# Antibody Fv variants against the KH domain of ribosomal protein uS3

The target was the KH type-2 domain of small ribosomal subunit protein uS3 from Thermotoga maritima.

Target sequence: IRKIIKNKYYHAGISEIYVERPDAERINITVKTARPGIIIGRKGSEITSLREELERKFNRRVVINIEEIK

Starting Fv, numbered sequentially along each chain: VH: EVQLLESGGGLVQPGGSLRLSCAASGFILIIREMSWVRQAPGKGLEWVSSISQYGDKLYYADSVKGRFTISRDNSKNTLYLQMNSLRAEDTAVYYCARLVNPSKHSKNNRAVWGQGTTVTVSS VL: QAVLTQPASLSASPGASASLTCTLRSGISVRRYSIYWYQQKPGSPPQYLLRYYTDSNKQQGSGVPSRFSGSKDASANAGILLISGLQSEDEADYYCMIERRNKYVFGGGTKLTVL

The predicted pose of the binder on its target:
């Protein structure tokens, strides 16, 4: 998961990626980034595409939290 | 401070329609899963519907599928539940909520519930 | 058959412990799910208490006292909410919940009386 995000959004200034698995049904991802707009995209287009890709690959519900760093 | 405030409840006849609203303050609804949960008088909690982070996935309980529609207006920071073809068994207090607190590394993802709005379906 | 089953009521004394159970339907293993717990006092909306998956994978709700804890009894196929050092303010309805197949499912709730 981290490798996919880093490869796709290396321009976003990612400082940390946390991956949590609260159970067998869900993956929670938190991305700390200097440029959240690059990962979110216009009207959420980029983050929606990323979530769908990860859900297909891991066959689990994925939630992605984007947090800005200074 | 994060707050959710439901409105739009009332008395309606069977077969009627209502639209519930949930106004969010202290946070932005975009990028968060939101849910509706109802509680019939003297009964337990029943999950009704959820909308995914960016609104691209909509989920419904079997009991309401085809009759209820969840939606979100990000410009107004408001969640909606359109309820059609209402039945007596839909009588309940309706809560909007973020049901889960999904990450210890996210500041803006706490579980929170509104105060509820009452829907009564009766002749 | 209900996905989650909770006893309708439970009584316990102040200062004692209460163990509230949330049993999953046969064929649905408690091992696969986080058990989410909510407290509801009369006239108020529910409040999130905690999530328990395993001892190393759990989450306490913000401001929830440490005397509230979660566990599982795999032999009974059940999640458990333990409330130790019971106080009169713990008298409430308690609901368990799981996320399954992109839906949330609540138990029927347990009314805890502190006497």
């Amino acid at each position: 998961i981290r490798k996919i995000i880093k490869n796709k959004y290396y321009h976003a200034g990612i400082s940390e990626i946390y991956v949590e698995r609260p159970d067998a049904e869900r993956i929670n991802i938190t991305v700390k980034t200097a440029r959240p707009g690059i990962i979110i995209g216009r009207k959420g287009s980029e983050i929606t595409s990323l979530r769908e890709e990860l859900e297909r690959k891991f066959n689990r519900r994925v939630v992605i939290n984007i947090e800005e760093i200074k | 401070e994060v707050q959710l405030l439901e409105s739009g409840g009332g008395l309606v006849q069977p077969g009627g329609s209502l639209r519930l609203s949930c106004a969010a303050s202290g946070f932005i609804l975009i990028i968060r899963e939101m849910s509706w949960v109802r509680q019939a008088p003297g009964k337990g909690l029943e999950w009704v519907s959820s909308i995914s982070q960016y609104g691209d996935k909509l989920y419904y309980a079997d009991s309401v599928k085809g009759r209820f529609t969840i939606s979100r207006d990000n410009s107004k920071n408001t969640l909606y539940l359109q309820m059609n073809s209402l039945r007596a068994e839909d009588t309940a207090v309706y809560y909007c909520a973020r049901l889960v607190n999904p990450s210890k590394h996210s500041k803006n993802n706490r579980a929170v519930w509104g105060q509820g709005t009452t829907v009564t379906v009766s002749s | 058959q209900a996905v989650l089953t909770q006893p309708a009521s439970l009584s316990a004394s102040p200062g004692a412990s209460a163990s509230l159970t949330c049993t999953l339907r046969s064929g649905i293993s408690v091992r696969r799910y986080s058990i989410y717990w909510y407290q509801q006092k009369p006239g108020s909306p529910p409040q999130y208490l905690l999530r328990y998956y395993t001892d190393s994978n759990k989450q306490q709700g913000s401001g929830v006292p440490s005397r509230f804890s979660g566990s599982k009894d795999a032999s009974a196929n059940a999640g458990i909410l333990l409330i130790s050092g019971l106080q009169s303010e713990d008298e409430a309805d308690y609901y368990c919940m799981i996320e399954r197949r992109n839906k949330y499912v609540f138990g029927g709730g347990t009314k805890l009386t502190v006497l």

All structures and effects described here were obtained by computation, and none was measured.

## 1. Light Tyr33Asn + Asn57Phe

Predicted affinity fell sharply with light Tyr33Asn + Asn57Phe. In the starting design, light Tyr33 in CDR-L1 lay against target Glu25, and light Asn57 in CDR-L2 hydrogen-bonded to the backbone of target Arg21. The variant could not be placed reliably, so its contacts were unknown. Loss of the tyrosine ring, the asparagine amide or both may have been responsible.

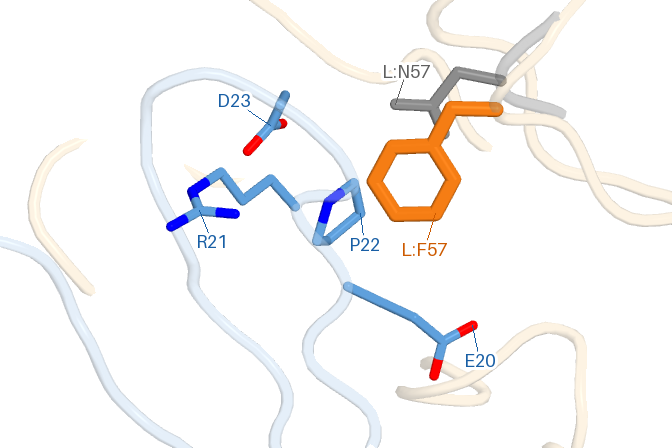
Light Asn57Phe, overlaid on the earlier pose, with the old side chain gray, the new one orange and target Glu20, Arg21, Pro22 and Asp23 blue. Each close-up shows one of several predicted models, with close polar atoms joined by dashes; the discussion ignores those that don't recur across predictions.

## 2. Heavy Pro102Asn + light Asn102Asp

Heavy Pro102Asn + light Asn102Asp left predicted affinity about the same. Heavy residue 102 bonded to target Asn28 through its backbone, which asparagine did as proline had. Light residue 102 only grazed target Arg61, even with a negative charge. At target Glu67, a backbone hydrogen bond from heavy Lys107 disappeared and packing by heavy Ser106 appeared.

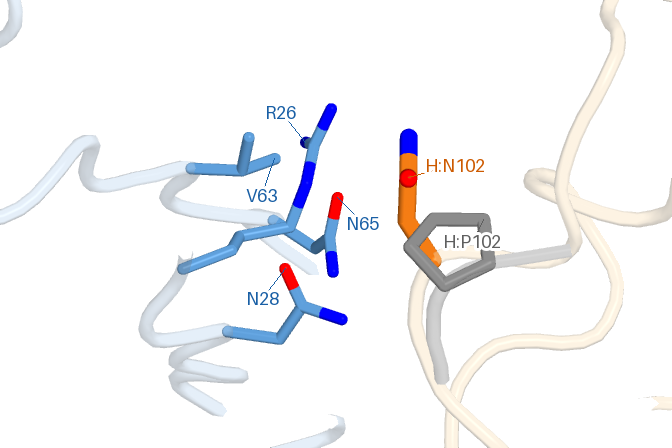
Heavy Pro102Asn with target Arg26, Asn28, Val63 and Asn65.

## 3. Light Arg32Lys

The calculation was indifferent to light Arg32Lys. Lysine, also long and positively charged, kept both the packing against target Ala24 and the hydrogen bond between their backbones.

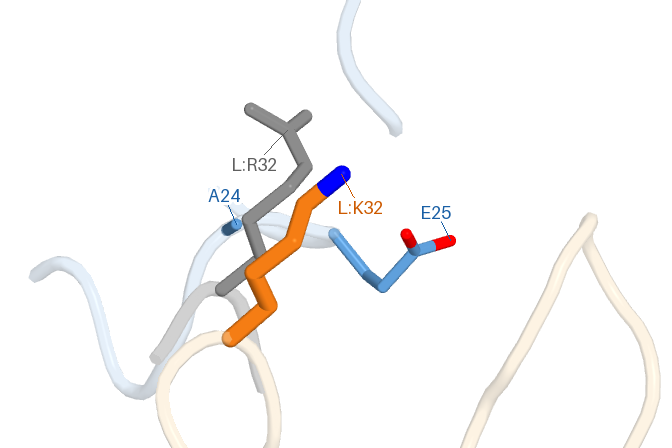
Light Arg32Lys beside target Ala24 and Glu25.

## 4. Heavy Ser106Gly + light Arg100Ser

With heavy Ser106Gly + light Arg100Ser, the modelled interaction hardly changed. Glycine gave up the serine's contact with target Asn65 and its hydrogen bond to target Glu67, and heavy Asn109 lost its bond to target Asn65. These polar contacts may have offered little over contact with water. Light residue 100 stayed at the fringe of target Glu25.

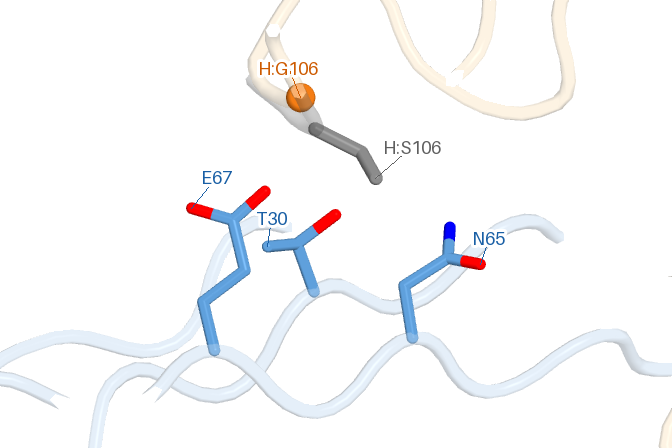
Heavy Ser106Gly with target Thr30, Asn65 and Glu67.

## 5. Light Arg101Tyr

Light Arg101Tyr had no appreciable effect on predicted affinity. This CDR-L3 position hydrogen-bonded to target Glu25 through its main chain before and after, which probably explained its tolerance of a very different side chain.

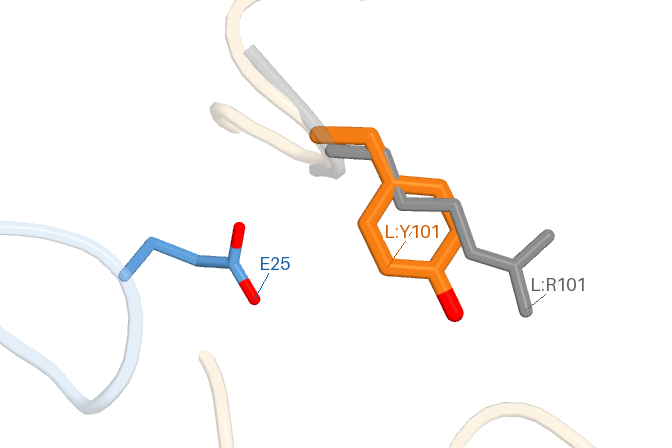
Light Arg101Tyr near target Glu25.

## 6. Heavy His105Val + light Asn57Trp

Predicted affinity held steady with heavy His105Val + light Asn57Trp. Valine kept the histidine's contacts with target Tyr18 and Thr30 but not Glu20. Tryptophan traded the bond to the target Arg21 backbone for packing against Glu20 and Pro22. Nearby, heavy Asn101 and Pro102 gained contacts with target Arg26, heavy Glu33 lost its salt bridge to it, and heavy Ser103 and Asn109 lost hydrogen bonds. Gains and losses may have cancelled.

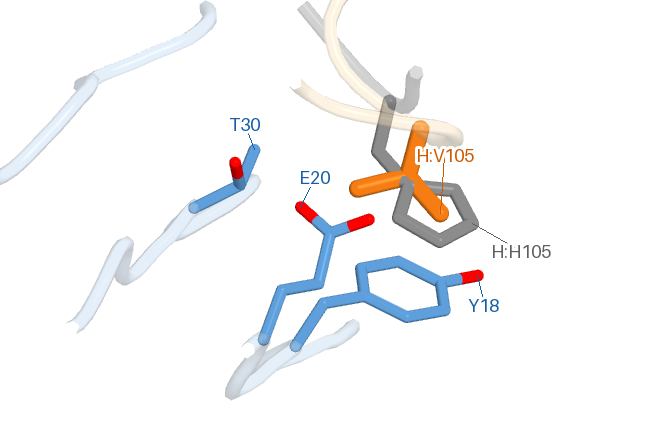
Heavy His105Val with target Tyr18, Glu20 and Thr30.

## 7. Light Arg51Ser

Light Arg51Ser was disfavored by the calculation. This framework arginine had rested against target Pro22 and hydrogen-bonded to its backbone. Serine, presumably too short to reach the loop, made no lasting contact, and a new bond from light Tyr53 to the target Ala24 backbone did not compensate.

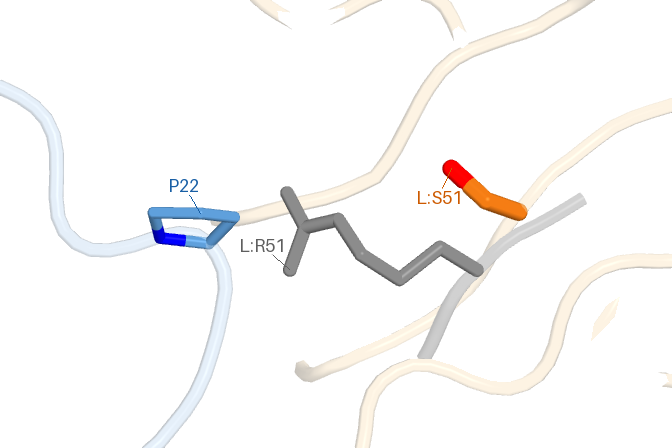
Light Arg51Ser and target Pro22.

## 8. Light Glu99Phe

Predicted affinity rose sharply with light Glu99Phe, and this variant replaced the starting Fv as the working design. The CDR-L3 glutamate had formed salt bridges with target Arg26 and Arg61, whereas phenylalanine packed against both. Target Arg61 also gained a contact with heavy Tyr59 and a hydrogen bond with light Asn102. Arginine's flat guanidinium group and aliphatic stem can pair well with an aromatic ring, which is probably also less costly to bury than a carboxylate.

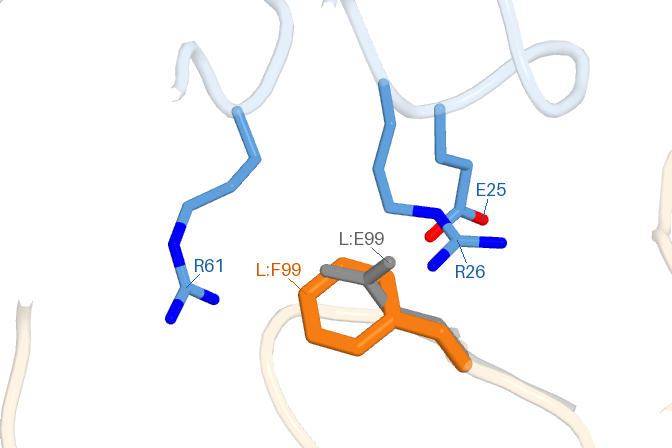
Light Glu99Phe with target Glu25, Arg26 and Arg61.

## 9. Light Arg32Gly

Light Arg32Gly made the modelled interaction weaker. The main-chain bond to target Ala24 survived, but the packing there was lost, as were the contacts of light Ser34 with target Asp23 and heavy Ser106 with target Asn65. Since lysine had been tolerated, a sizeable side chain probably served to cover target Ala24 and steady CDR-L1.

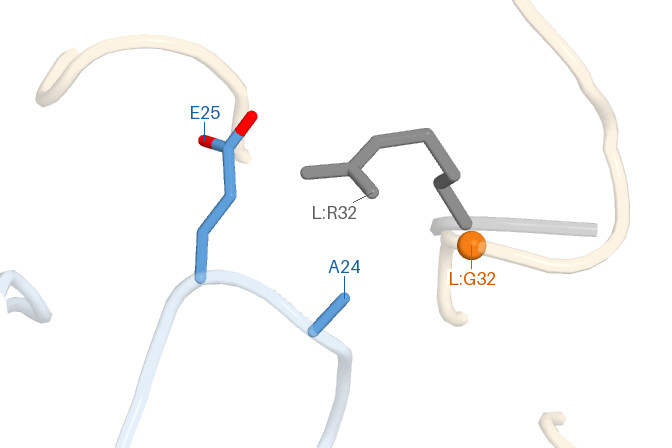
Light Arg32Gly beside target Ala24 and Glu25.

## 10. Heavy Ser52Leu

Heavy Ser52Leu was favored by the calculation and was carried forward. Serine at this CDR-H2 position had made no consistent contact, while leucine reached target Arg61, plausibly extending the nonpolar cover given by light Phe99. Heavy Pro102 also met target Val63. The gain came although heavy Asp56 lost its contact with target Thr48 and its salt bridge to Arg51, a loss perhaps softened by separation from the like-charged target Glu52.

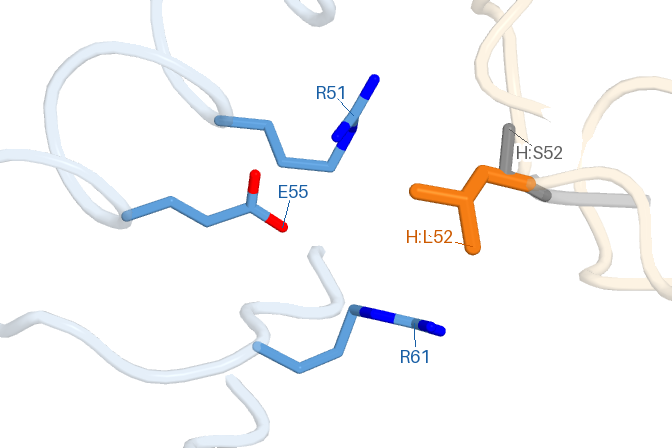
Heavy Ser52Leu with target Arg51, Glu55 and Arg61.

## 11. Light Ser34His + Tyr36Trp

Predicted affinity was much lower for light Ser34His + Tyr36Trp. Light Ser34 had fitted closely against the target loop, hydrogen-bonding to Pro22 and Asp23, while light Tyr36 had touched and hydrogen-bonded to target Arg26. No dependable binding mode emerged for the variant. The larger side chains may have crowded this region, but their effects could not be separated.

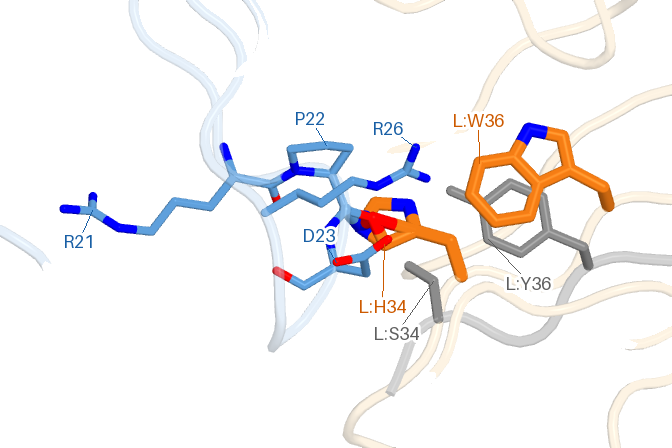
Light Ser34His + Tyr36Trp with target Arg21, Pro22, Asp23 and Arg26.

## 12. Light Tyr33Ala

Light Tyr33Ala lowered predicted affinity. In the working design, the tyrosine lay against target Glu25 and hydrogen-bonded to it, whereas alanine only brushed target Asp23. Light Ser34 also lost its hold on target Asp23, and heavy Pro102 its contact with target Val63. The ring appeared to support neighboring contacts as well as make its own, consistent with the first variant.

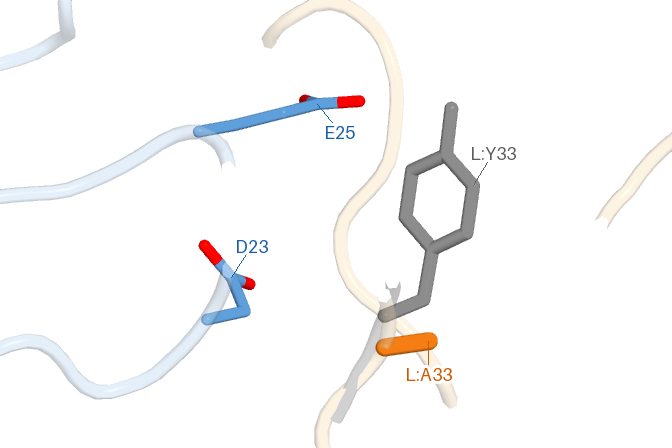
Light Tyr33Ala near target Asp23 and Glu25.

## 13. Heavy Ile30Phe

Heavy Ile30Phe was neither favored nor disfavored by the calculation. Unlike isoleucine, phenylalanine reached from CDR-H1 to target Lys43 and Gly44. Heavy Asp56 regained its earlier contacts, both attractive and repulsive, and heavy Glu33 lost its salt bridge to target Arg61. The added surface brought no net benefit.

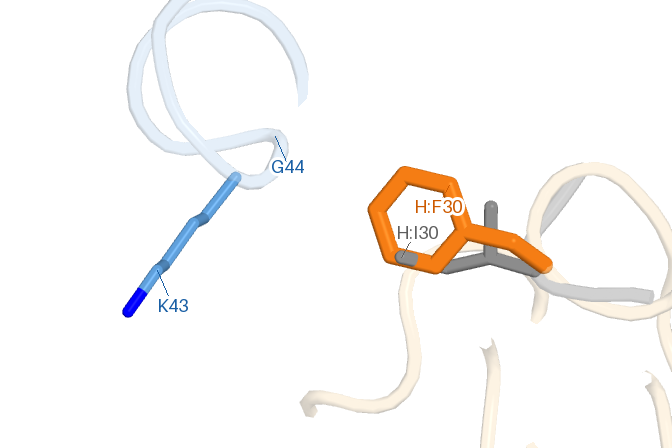
Heavy Ile30Phe with target Lys43 and Gly44.

## 14. Heavy Leu58Ala + Ser106Val

The modelled interaction got stronger with heavy Leu58Ala + Ser106Val, and both substitutions entered the working design. Valine exchanged the serine's hydrogen bond to target Glu67 for packing against Asn65 on the same strand. Heavy residue 58 had no stable target contact in either form. Target Glu25 gained a salt bridge with light Arg32 and contact with light Phe99 but lost its bond to light Tyr33, while heavy Gln53 and Pro102 left target Val63. Valine offered the more direct explanation, but an indirect effect of alanine could not be excluded.

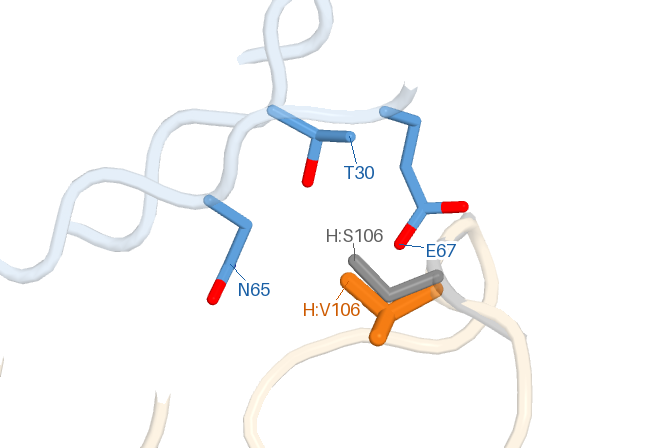
Heavy Ser106Val with target Thr30, Asn65 and Glu67.

## 15. Heavy Tyr54Lys + light Arg32Leu

Heavy Tyr54Lys + light Arg32Leu was strongly disfavored by the calculation. The tyrosine had covered a nonpolar patch formed by target Ile40, Gly44 and Ile47. Lysine kept Gly44 and bonded to the target Lys43 backbone, but left both isoleucines. Leucine preserved the contacts with target Ala24 and lost the salt bridge to target Glu25, which bonded to light Tyr33 again. Either substitution could have contributed to the fall.

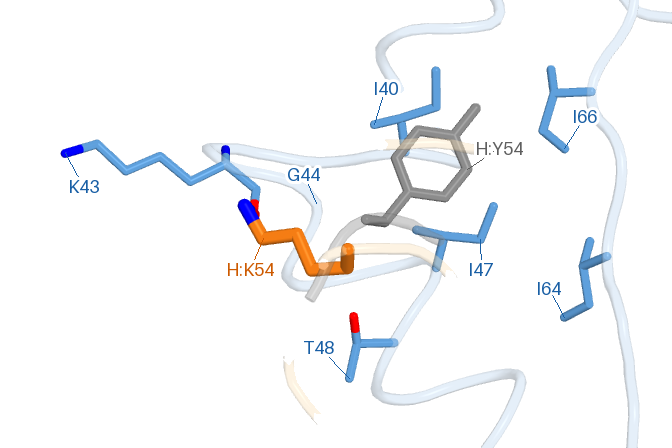
Heavy Tyr54Lys among target residues including Ile40, Lys43, Gly44 and Ile47.

## 16. Heavy Leu52Ile

Predicted affinity was essentially unchanged by heavy Leu52Ile, and leucine was retained. Isoleucine leaned on target Arg51 instead of Arg61. Heavy Gln53 gained a hydrogen bond to target Asn65, and heavy Tyr54 gained contacts with target Thr48 and Ile66. The position seemed to accept either aliphatic shape.

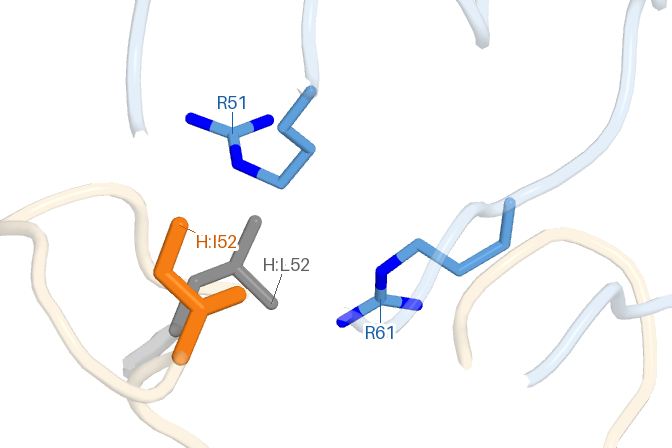
Heavy Leu52Ile with target Arg51 and Arg61.

## 17. Heavy Tyr54Gln

With heavy Tyr54Gln, predicted affinity fell. Glutamine still touched target Ile47 but no longer Ile40 or Gly44. Together with the lysine variant, this suggested that a flexible polar side chain could not replace a broad ring on this nonpolar patch.

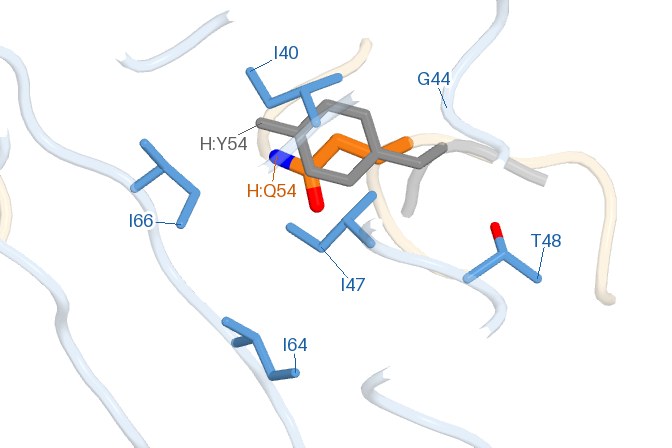
Heavy Tyr54Gln among target residues including Ile40, Gly44 and Ile47.

## 18. Heavy His105Val

Heavy His105Val alone left the modelled interaction about as strong as before and was not adopted. Valine remained against target Tyr18 and Thr30 but lost the contact with Glu20 and a backbone hydrogen bond to Lys32. Heavy Gln53 regained target Val63, and at target Glu25 a bond from light Tyr33 replaced contact with light Phe99. As in the sixth variant, the imidazole appeared dispensable.

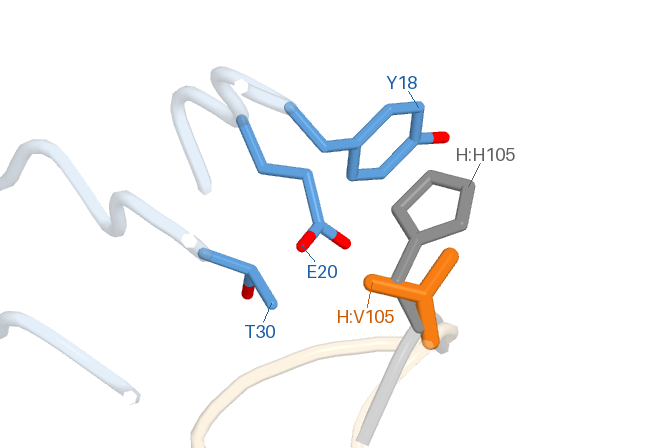
Heavy His105Val beside target Tyr18, Glu20 and Thr30.

## Final design and target preferences

The best design carried light Glu99Phe and heavy Ser52Leu + Leu58Ala + Ser106Val, and its predicted affinity was much higher than that of the starting Fv.

Final sequence: VH: EVQLLESGGGLVQPGGSLRLSCAASGFILIIREMSWVRQAPGKGLEWVSSILQYGDKAYYADSVKGRFTISRDNSKNTLYLQMNSLRAEDTAVYYCARLVNPSKHVKNNRAVWGQGTTVTVSS VL: QAVLTQPASLSASPGASASLTCTLRSGISVRRYSIYWYQQKPGSPPQYLLRYYTDSNKQQGSGVPSRFSGSKDASANAGILLISGLQSEDEADYYCMIFRRNKYVFGGGTKLTVL

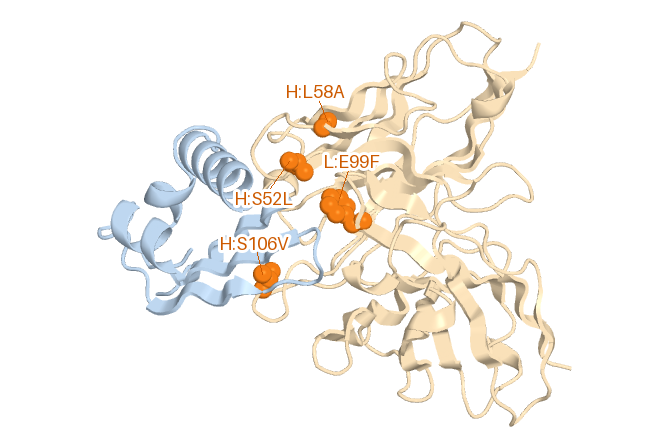
The final complex, with the target pale blue, the binder pale orange and side chains that differ from the start as orange spheres.

The predictions favored aromatic and aliphatic packing around target Arg26 and Arg61. Phenylalanine at light 99 did far better than a charge-matched glutamate, and leucine or isoleucine suited heavy 52. The patch at target Ile40, Gly44 and Ile47 was best served by the ring of heavy Tyr54. On the target's strands, heavy 105 accepted histidine or valine, and heavy Val106 was favored when paired with heavy Ala58.

Along the target loop from Arg21 to Glu25, the predictions favored a long side chain at light 32, tyrosine at light 33 and arginine at light 51. They argued against shortening these residues, enlarging light Ser34 and Tyr36 together, or putting a flexible polar residue at heavy 54. Substitutions at positions that engaged the target mainly through their backbone, such as heavy 102 and light 101, brought no computed gain.